Biochemist: The target is a bacterial cupin type-1 domain-containing protein: MERRPIVRHTDETEPLPCPLGTTRRVVTGGEGGVANVHVITVAGGRPHYHEGYDEVYYFLSGEGTLRMGGENHAVRRGTVAVIPRGTVHSLESSGEAPLEFVIFGVPPMSADDPRFTPRRPETPEDGPCS

The starting minibinder is: GNSLADIKLSPKMLERIFQTNFKMMRQIYPDVTEEDFREFFDQVVAGYSEKELKKILFNMNKFEDKLEEFLARKKAEEAAQ

In silico complex, binder last:
Amino acid sequence: MERRPIVRHTDETEPLPCPLGTTRRVVTGGEGGVANVHVITVAGGRPHYHEGYDEVYYFLSGEGTLRMGGENHAVRRGTVAVIPRGTVHSLESSGEAPLEFVIFGVPPMSADDPRFTPRRPETPEDGPCS
Amino acid sequence: GNSLADIKLSPKMLERIFQTNFKMMRQIYPDVTEEDFREFFDQVVAGYSEKELKKILFNMNKFEDKLEEFLARKKAEEAAQ
């Protein structure tokens, strides 16, 4: 796919509801960008992974926990997380304010492809994301 | 920016949430029908204040807890018939 320059402000997008909170799809697959770029607000979600792309999170506000690779990682403004495809991950806000962060998805894809994994007793460790 | 506080739960917004949540929940609960999911969703919307409803609708774990309770009740009702 031919790549091209894109400049866009998040105010040019509409927030859409999702089960995790809200999403703004600032740069989406098929526009010729190098990545999907979404701005996400999350209170709490279930564990999942993606098969088709890797993700990088950059946290904008809030405090919480990213569970990834069987470990908990505290997250806050300025935290960066690299989440390769196939990696089960989940987010939970620790305060009343939700977590807000940017997702860069590479390569860019036209649609999300989360694969949800169990959140309860047949496996010991759960919580979803994205 | 993006905030849960910016989302108003108008009838239009609730319908968007319904469609989005049904699509995702069907991946996890493949036997759930749209008719049963509508019954469930309407019960949740009617059962909580807007503040409490946002805490459920925008937290996937809480939403799933409510859905699992509903599905267990429907299963029990089906077995009793």
């Amino acid at each position: 796919m031919e790549r091209r320059p894109i400049v866009r402000h998040t105010d040019e997008t509409e927030p859409l509801p999702c089960p995790l909170g809200t999403t703004r799809r600032v740069v989406t697959g098929g526009e010729g960008g190098v990545a999907n770029v979404h701005v996400i607000t999350v209170a709490g979600g279930r564990p999942h992974y993606h098969e088709g792309y890797d993700e990088v999170y950059y946290f904008l506000s809030g405090e919480g926990t990213l569970r990834m690779g069987g470990e908990n990682h505290a997250v806050r403004r300025g935290t960066v997380a690299v989440i390769p495809r196939g990696t089960v991950h989940s987010l939970e806000s620790s305060g009343e304010a939700p977590l807000e962060f940017v997702i860069f998805g590479v390569p860019p894809m036209s649609a999300d492809d989360p694969r949800f994994t169990p959140r309860r007793p047949e496996t010991p460790e759960d919580g979803p994301c994205s | 920016g993006n905030s849960l506080a910016d989302i108003k739960l108008s009838p239009k917004m609730l319908e968007r949430i319904f469609q989005t949540n049904f699509k995702m929940m069907r991946q996890i609960y493949p036997d759930v029908t749209e008719e049963d999911f509508r019954e469930f969703f309407d019960q949740v919307v009617a059962g909580y204040s807007e503040k409490e409803l946002k805490k459920i609708l925008f937290n996937m774990n809480k939403f799933e807890d409510k859905l699992e309770e509903f599905l267990a009740r429907k299963k029990a009702e089906e077995a009793a018939q």

All structures and binding outcomes here are predictions, with no measurements behind them.

Does M13W/E64Q gain or lose affinity compared with the starting design, our template?

Structural biologist: It loses predicted affinity. Binder Met13 rests against target Pro17, and binder Glu64 forms salt bridges with target Arg46 and Arg119. The variant cannot be placed reliably, so either the added bulk or the lost charge could be responsible.

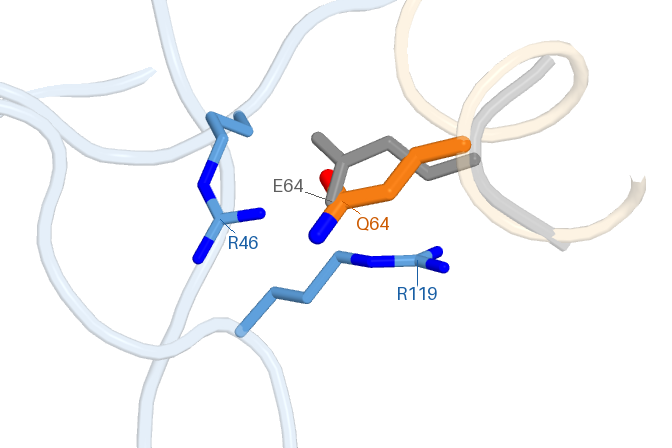
E64Q laid onto the earlier design's pose, with the old side chain gray, the new one orange and target Arg46 and Arg119 blue. These views use one predicted model apiece and draw its polar contacts as dashes; a bond that most other predictions lack is treated as absent in the text.

Biochemist: Does binding survive S3D/M24K intact?

Structural biologist: No, it is predicted to weaken. Binder Ser3 only grazes the target, whereas Met24 lies against target Pro19 and Phe116. A charged lysine plausibly suits that nonpolar patch poorly, though no dependable pose emerges to check this.

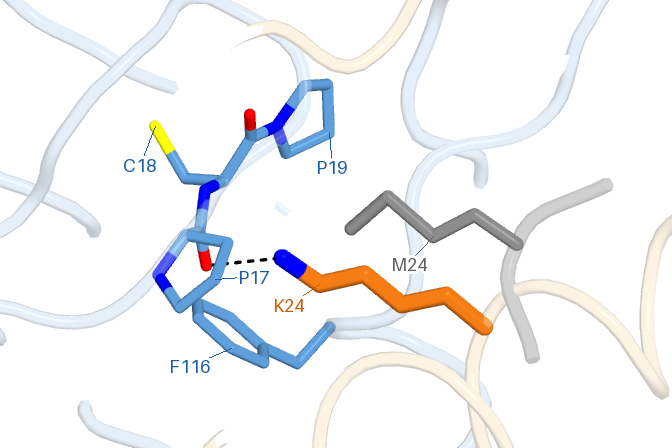
M24K beside target Pro17, Cys18, Pro19 and Phe116.

Biochemist: How would you tag M60F/L67F: better, worse or tie?

Structural biologist: Better, by a large predicted margin, and it becomes the template. In binder helix 4, Phe60 keeps methionine's contacts with target Arg46 and Phe116, both good partners for an aromatic ring, but gives up backbone hydrogen bonds to target Pro19 and Gly44. The pose shifts, and binder Arg16 gains a salt bridge to target Glu14. Binder residue 67 makes no steady target contact before or after, but could contribute indirectly.

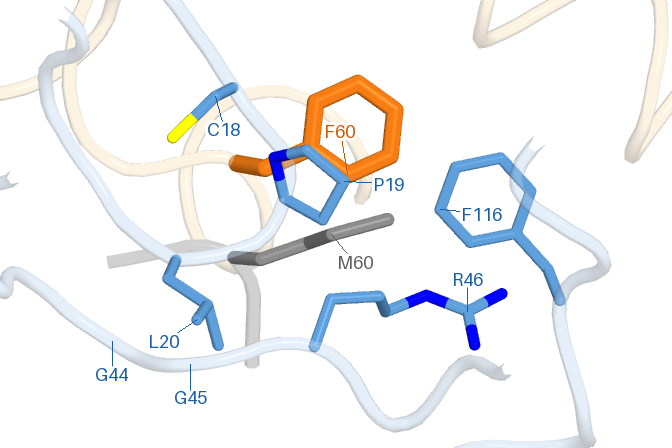
M60F among target Pro19, Gly44, Arg46 and Phe116.

Biochemist: Is binding gained or reduced with N59L/E64G?

Structural biologist: Sharply reduced, in the prediction. Binder loop residue Asn59 touches target Ala43, while binder Glu64 pairs with target Arg46 and Arg119. Glycine cannot make those salt bridges and may loosen helix 4, but the variant's placement is uncertain and the leucine may also matter.

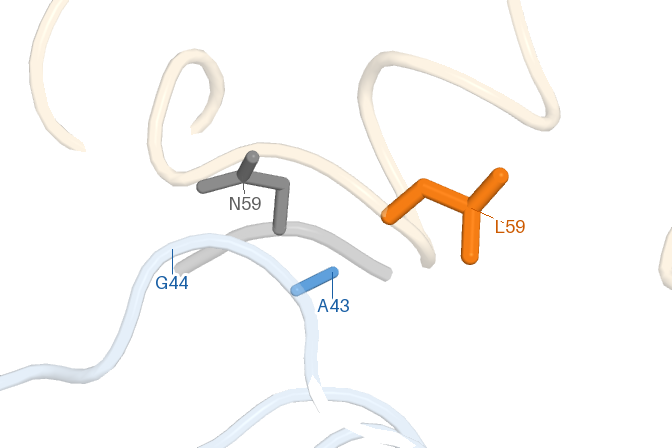
N59L laid onto the earlier design's pose, near target Ala43 and Gly44.

Biochemist: Is F60Y/E68S likely to hurt the interaction?

Structural biologist: Yes, the predicted damage is severe. Binder Tyr60 still meets target Arg46 but trades target Phe116 for Pro19. Binder Ser68 loses glutamate's salt bridges to target Arg119 and Arg120. An awkwardly placed hydroxyl, the missing charge or both could explain it.

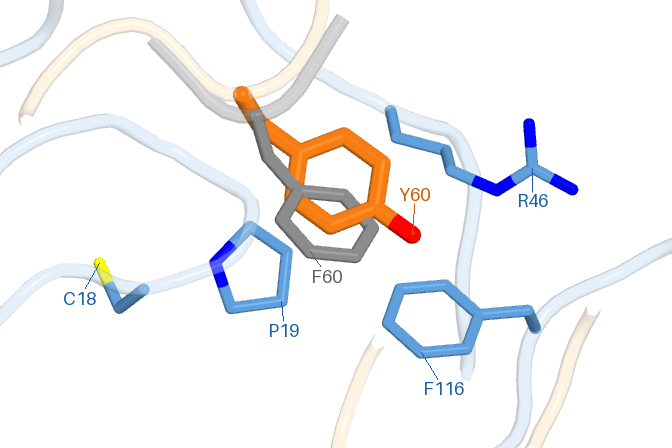
F60Y with target Pro19, Arg46 and Phe116.

Biochemist: Tell me if I17M compromises binding.

Structural biologist: Yes, predicted binding is compromised. Both side chains reach from binder helix 1 to target Pro17, and binder Gln27 even gains contacts, so the contacts don't explain the loss.

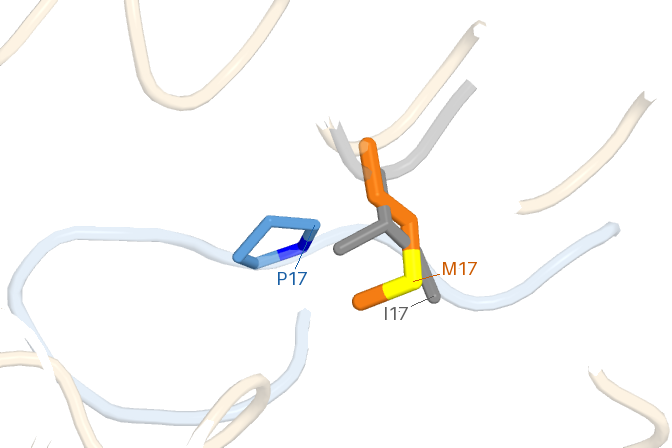
I17M next to target Pro17.

Biochemist: Does I17V/D65N gain or lose affinity against the template?

Structural biologist: Neither; computed affinity is about the same, and the template stays. The binder's smaller Val17 still reaches target Pro17. Binder Asn65 replaces salt bridges to target Arg119 and Arg120 with a hydrogen bond to Arg119, suggesting that a neutral polar group can serve here.

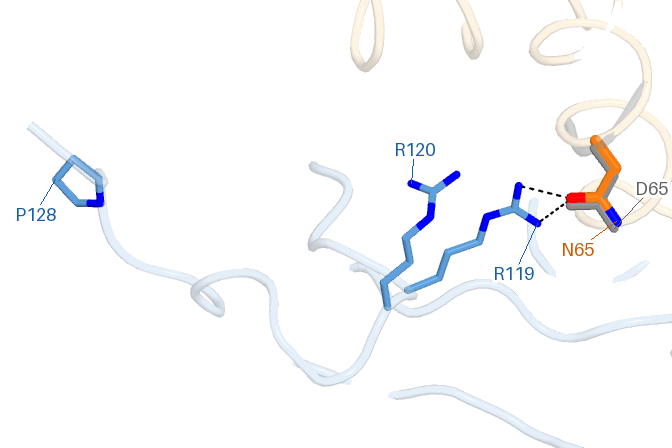
D65N near target Arg119 and Arg120.

Biochemist: Does binding survive L57P/N61I intact?

Structural biologist: No, it is expected to weaken greatly. Binder Leu57 hardly meets the target, but proline could disrupt helix 3. Binder Asn61 hydrogen-bonds to the backbone of target Gly44 and Gly45, which an isoleucine side chain cannot do. Both explanations are inferences, as the design has no trustworthy pose.

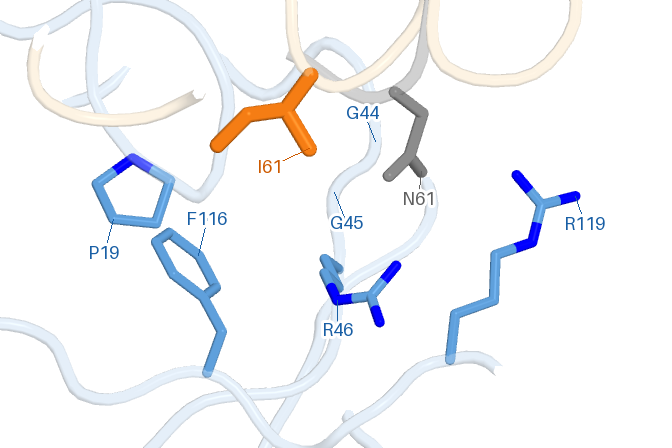
N61I with target Gly44, Gly45 and Arg119.

Biochemist: Is N2Y/I17W better, worse or a tie?

Structural biologist: Much worse, as modelled. Binder Tyr2 exchanges asparagine's hydrogen bond to target Arg24 for bonds to target Thr10 and Asp11. Binder Trp17 stays on target Pro17, but the pose moves and binder Met13 leaves target Glu14 and Pro15. The larger rings may force a less favorable fit.

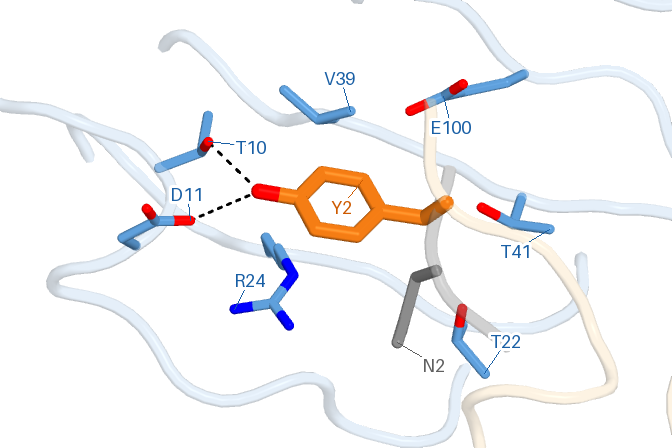
N2Y near target Thr10, Asp11 and Arg24.

Biochemist: Is binding gained or reduced with I7T/Q27R?

Structural biologist: Gained, by prediction, and both substitutions enter the template. Binder Thr7 keeps isoleucine's contact with target Pro15, which binder Leu4 now joins. Like glutamine, binder Arg27 lies against target Phe116, but it also reaches target Asp113 and hydrogen-bonds to the backbone of target Pro114. That reach may outweigh repulsion from nearby target Arg115, though neither substitution can be credited alone.

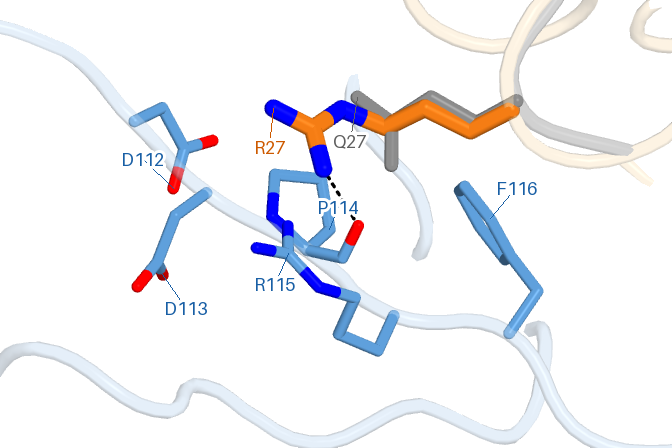
Q27R beside target Asp113, Pro114, Arg115 and Phe116.

Biochemist: Tell me if R27K compromises binding.

Structural biologist: No, predicted binding is intact. Binder Lys27 stays against target Phe116 and close to Arg115 while losing the Asp113 and Pro114 contacts, so those appear dispensable. The template keeps arginine.

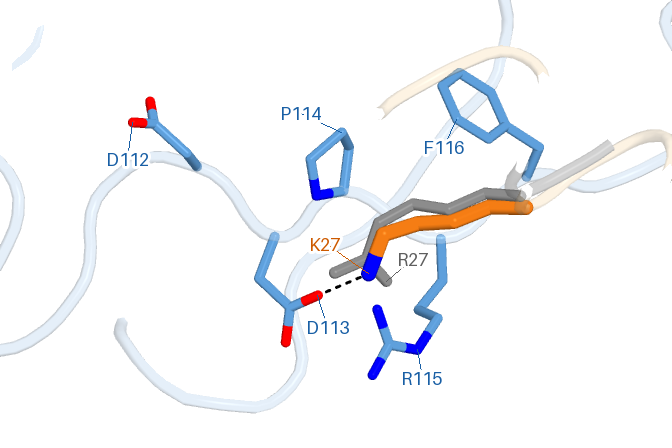
R27K beside target Asp113, Pro114, Arg115 and Phe116.

Biochemist: Does G1H/E64Q gain or lose affinity?

Structural biologist: Neither; modelled affinity is conserved, and the template stands. Binder His1 adds a backbone hydrogen bond to target Asp11. Binder Gln64 holds target Arg46 and Arg119 through hydrogen bonds instead of salt bridges. This casts suspicion on the tryptophan in M13W/E64Q, although the template differs and His1 could be compensating.

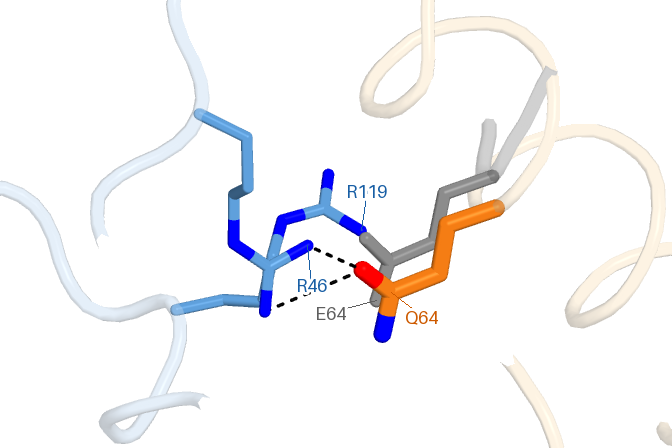
E64Q with target Arg46 and Arg119.

Biochemist: Does binding survive T7F/F58N intact?

Structural biologist: No, predicted binding falls steeply, with no clear docking arrangement. Binder Thr7 touches target Pro15, and Phe58 in binder helix 3 covers target Pro15, Leu16, Pro17 and Thr22. A small polar asparagine probably cannot cover that largely nonpolar surface, and Phe7 may add crowding.

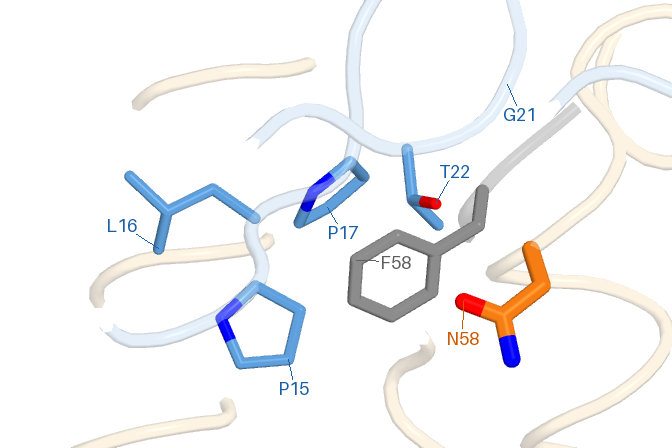
F58N facing target Pro15, Leu16, Pro17 and Thr22.

Biochemist: Which tag fits M13L: better, worse or tie?

Structural biologist: Better, in the prediction, and this design becomes the template. In binder helix 1, Met13 touches target Glu14 and Pro15, whereas leucine touches only Glu14. The contacts don't account for the gain; perhaps the less flexible leucine costs less to hold in place.

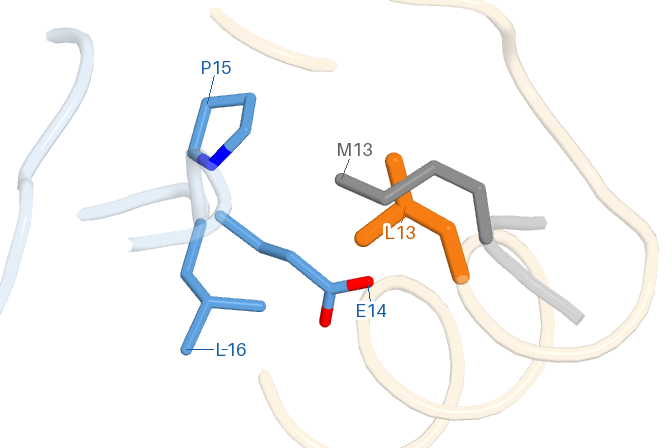
M13L near target Glu14, Pro15 and Leu16.

Biochemist: Is binding gained or reduced with I17Y/R27E?

Structural biologist: Reduced, as computed. Binder Tyr17 spreads over target Pro15, Leu16 and Pro17 and hydrogen-bonds to the Pro15 backbone, while binder Phe58 loses those same residues, suggesting the rings compete. Binder Glu27 keeps only the contact with target Phe116, and its charge may sit poorly near target Asp113.

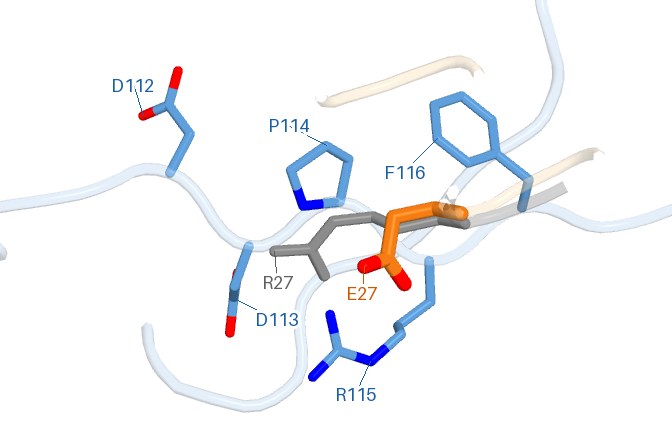
R27E with target Asp112, Asp113, Arg115 and Phe116.

Biochemist: Is N21H/R27W likely to hurt the interaction?

Structural biologist: No, it is predicted to stay about the same, so the template is unchanged. Binder His21 meets target Pro17 as asparagine does, and binder Trp27 leans on target Arg115 and Phe116. A positive charge therefore seems optional at position 27.

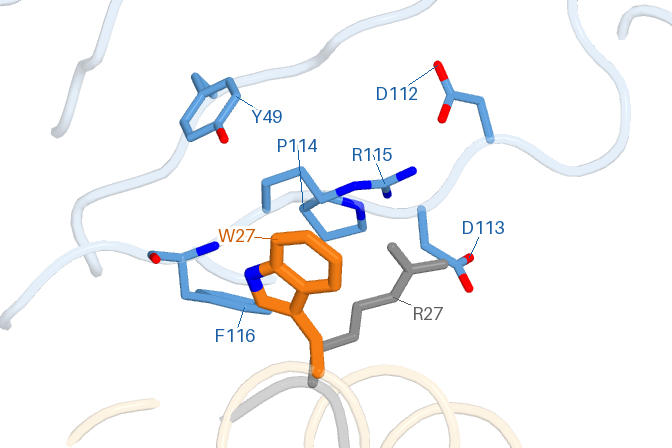
R27W alongside target Arg115 and Phe116.

Biochemist: Tell me if L13V/E68D compromises binding.

Structural biologist: Yes, modelled binding suffers. Binder Val13 loses leucine's contact with target Glu14, and binder Asp68 keeps the salt bridge to target Arg119 but not Arg120. Both side chains are shorter, so lost reach is a plausible cause at either site.

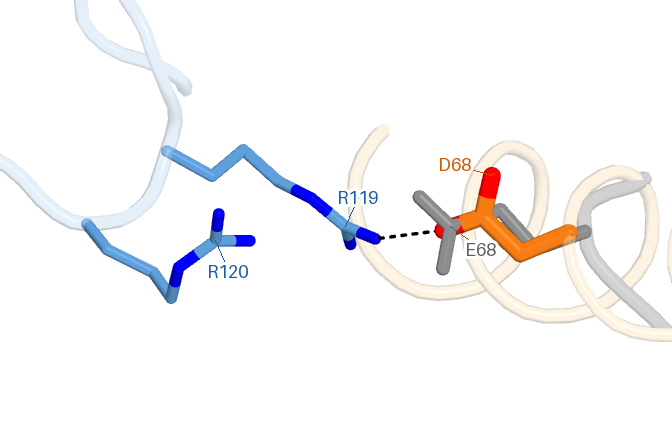
E68D facing target Arg119 and Arg120.

Biochemist: Does L4I/N59V gain or lose affinity?

Structural biologist: It loses a great deal of predicted affinity. Binder Ile4 keeps target Pro15 and adds Thr22, and binder Val59 still touches target Ala43. Yet the binder repositions, and its Met24 leaves target Phe116. The local contacts explain little, though branching close to the backbone might reshape these binder loops.

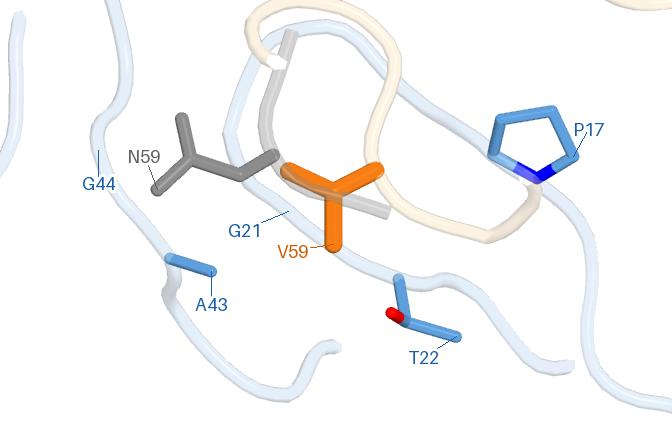
N59V near target Thr22, Ala43 and Gly44.

Biochemist: Which design comes out best overall?

Structural biologist: The one carrying I7T/M13L/Q27R/M60F/L67F, which has a confidently modelled interface and is predicted to bind far better than the start: GNSLADTKLSPKLLERIFQTNFKMMRRIYPDVTEEDFREFFDQVVAGYSEKELKKILFNFNKFEDKFEEFLARKKAEEAAQ

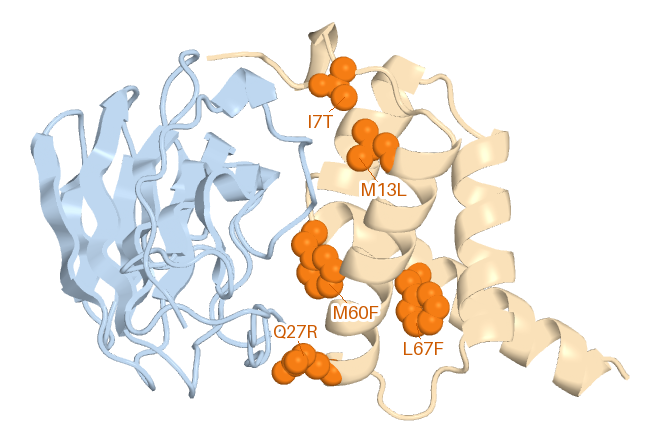
The final complex, with the target pale blue, the binder pale orange and side chains that differ from the start as orange spheres.

Biochemist: What does this target want from a binder?

Structural biologist: The predictions favor nonpolar cover for the target's Pro15 to Pro19 loop and Phe116, supplied by binder Ile17, Met24, Phe58 and Phe60. Leucine is preferred to methionine at binder position 13, while position 27 accepts arginine, lysine or tryptophan against target Phe116.

They also favor acidic partners for target Arg46, Arg119 and Arg120, supplied by binder Glu64, Asp65 and Glu68. An amide appears tolerable at 64 or 65, while 68 seems to need glutamate's length. Keep binder Asn59 beside target Ala43, and binder Asn61 for its hydrogen bond to the target backbone.

In the binder, avoid methionine or large rings at 17, lysine at 24, proline at 57, a small polar residue at 58, aliphatic replacements at 59 or 61, tyrosine at 60 and glycine at 64. Apart from methionine at 17, these warnings come from paired substitutions, so the blame on each remains tentative.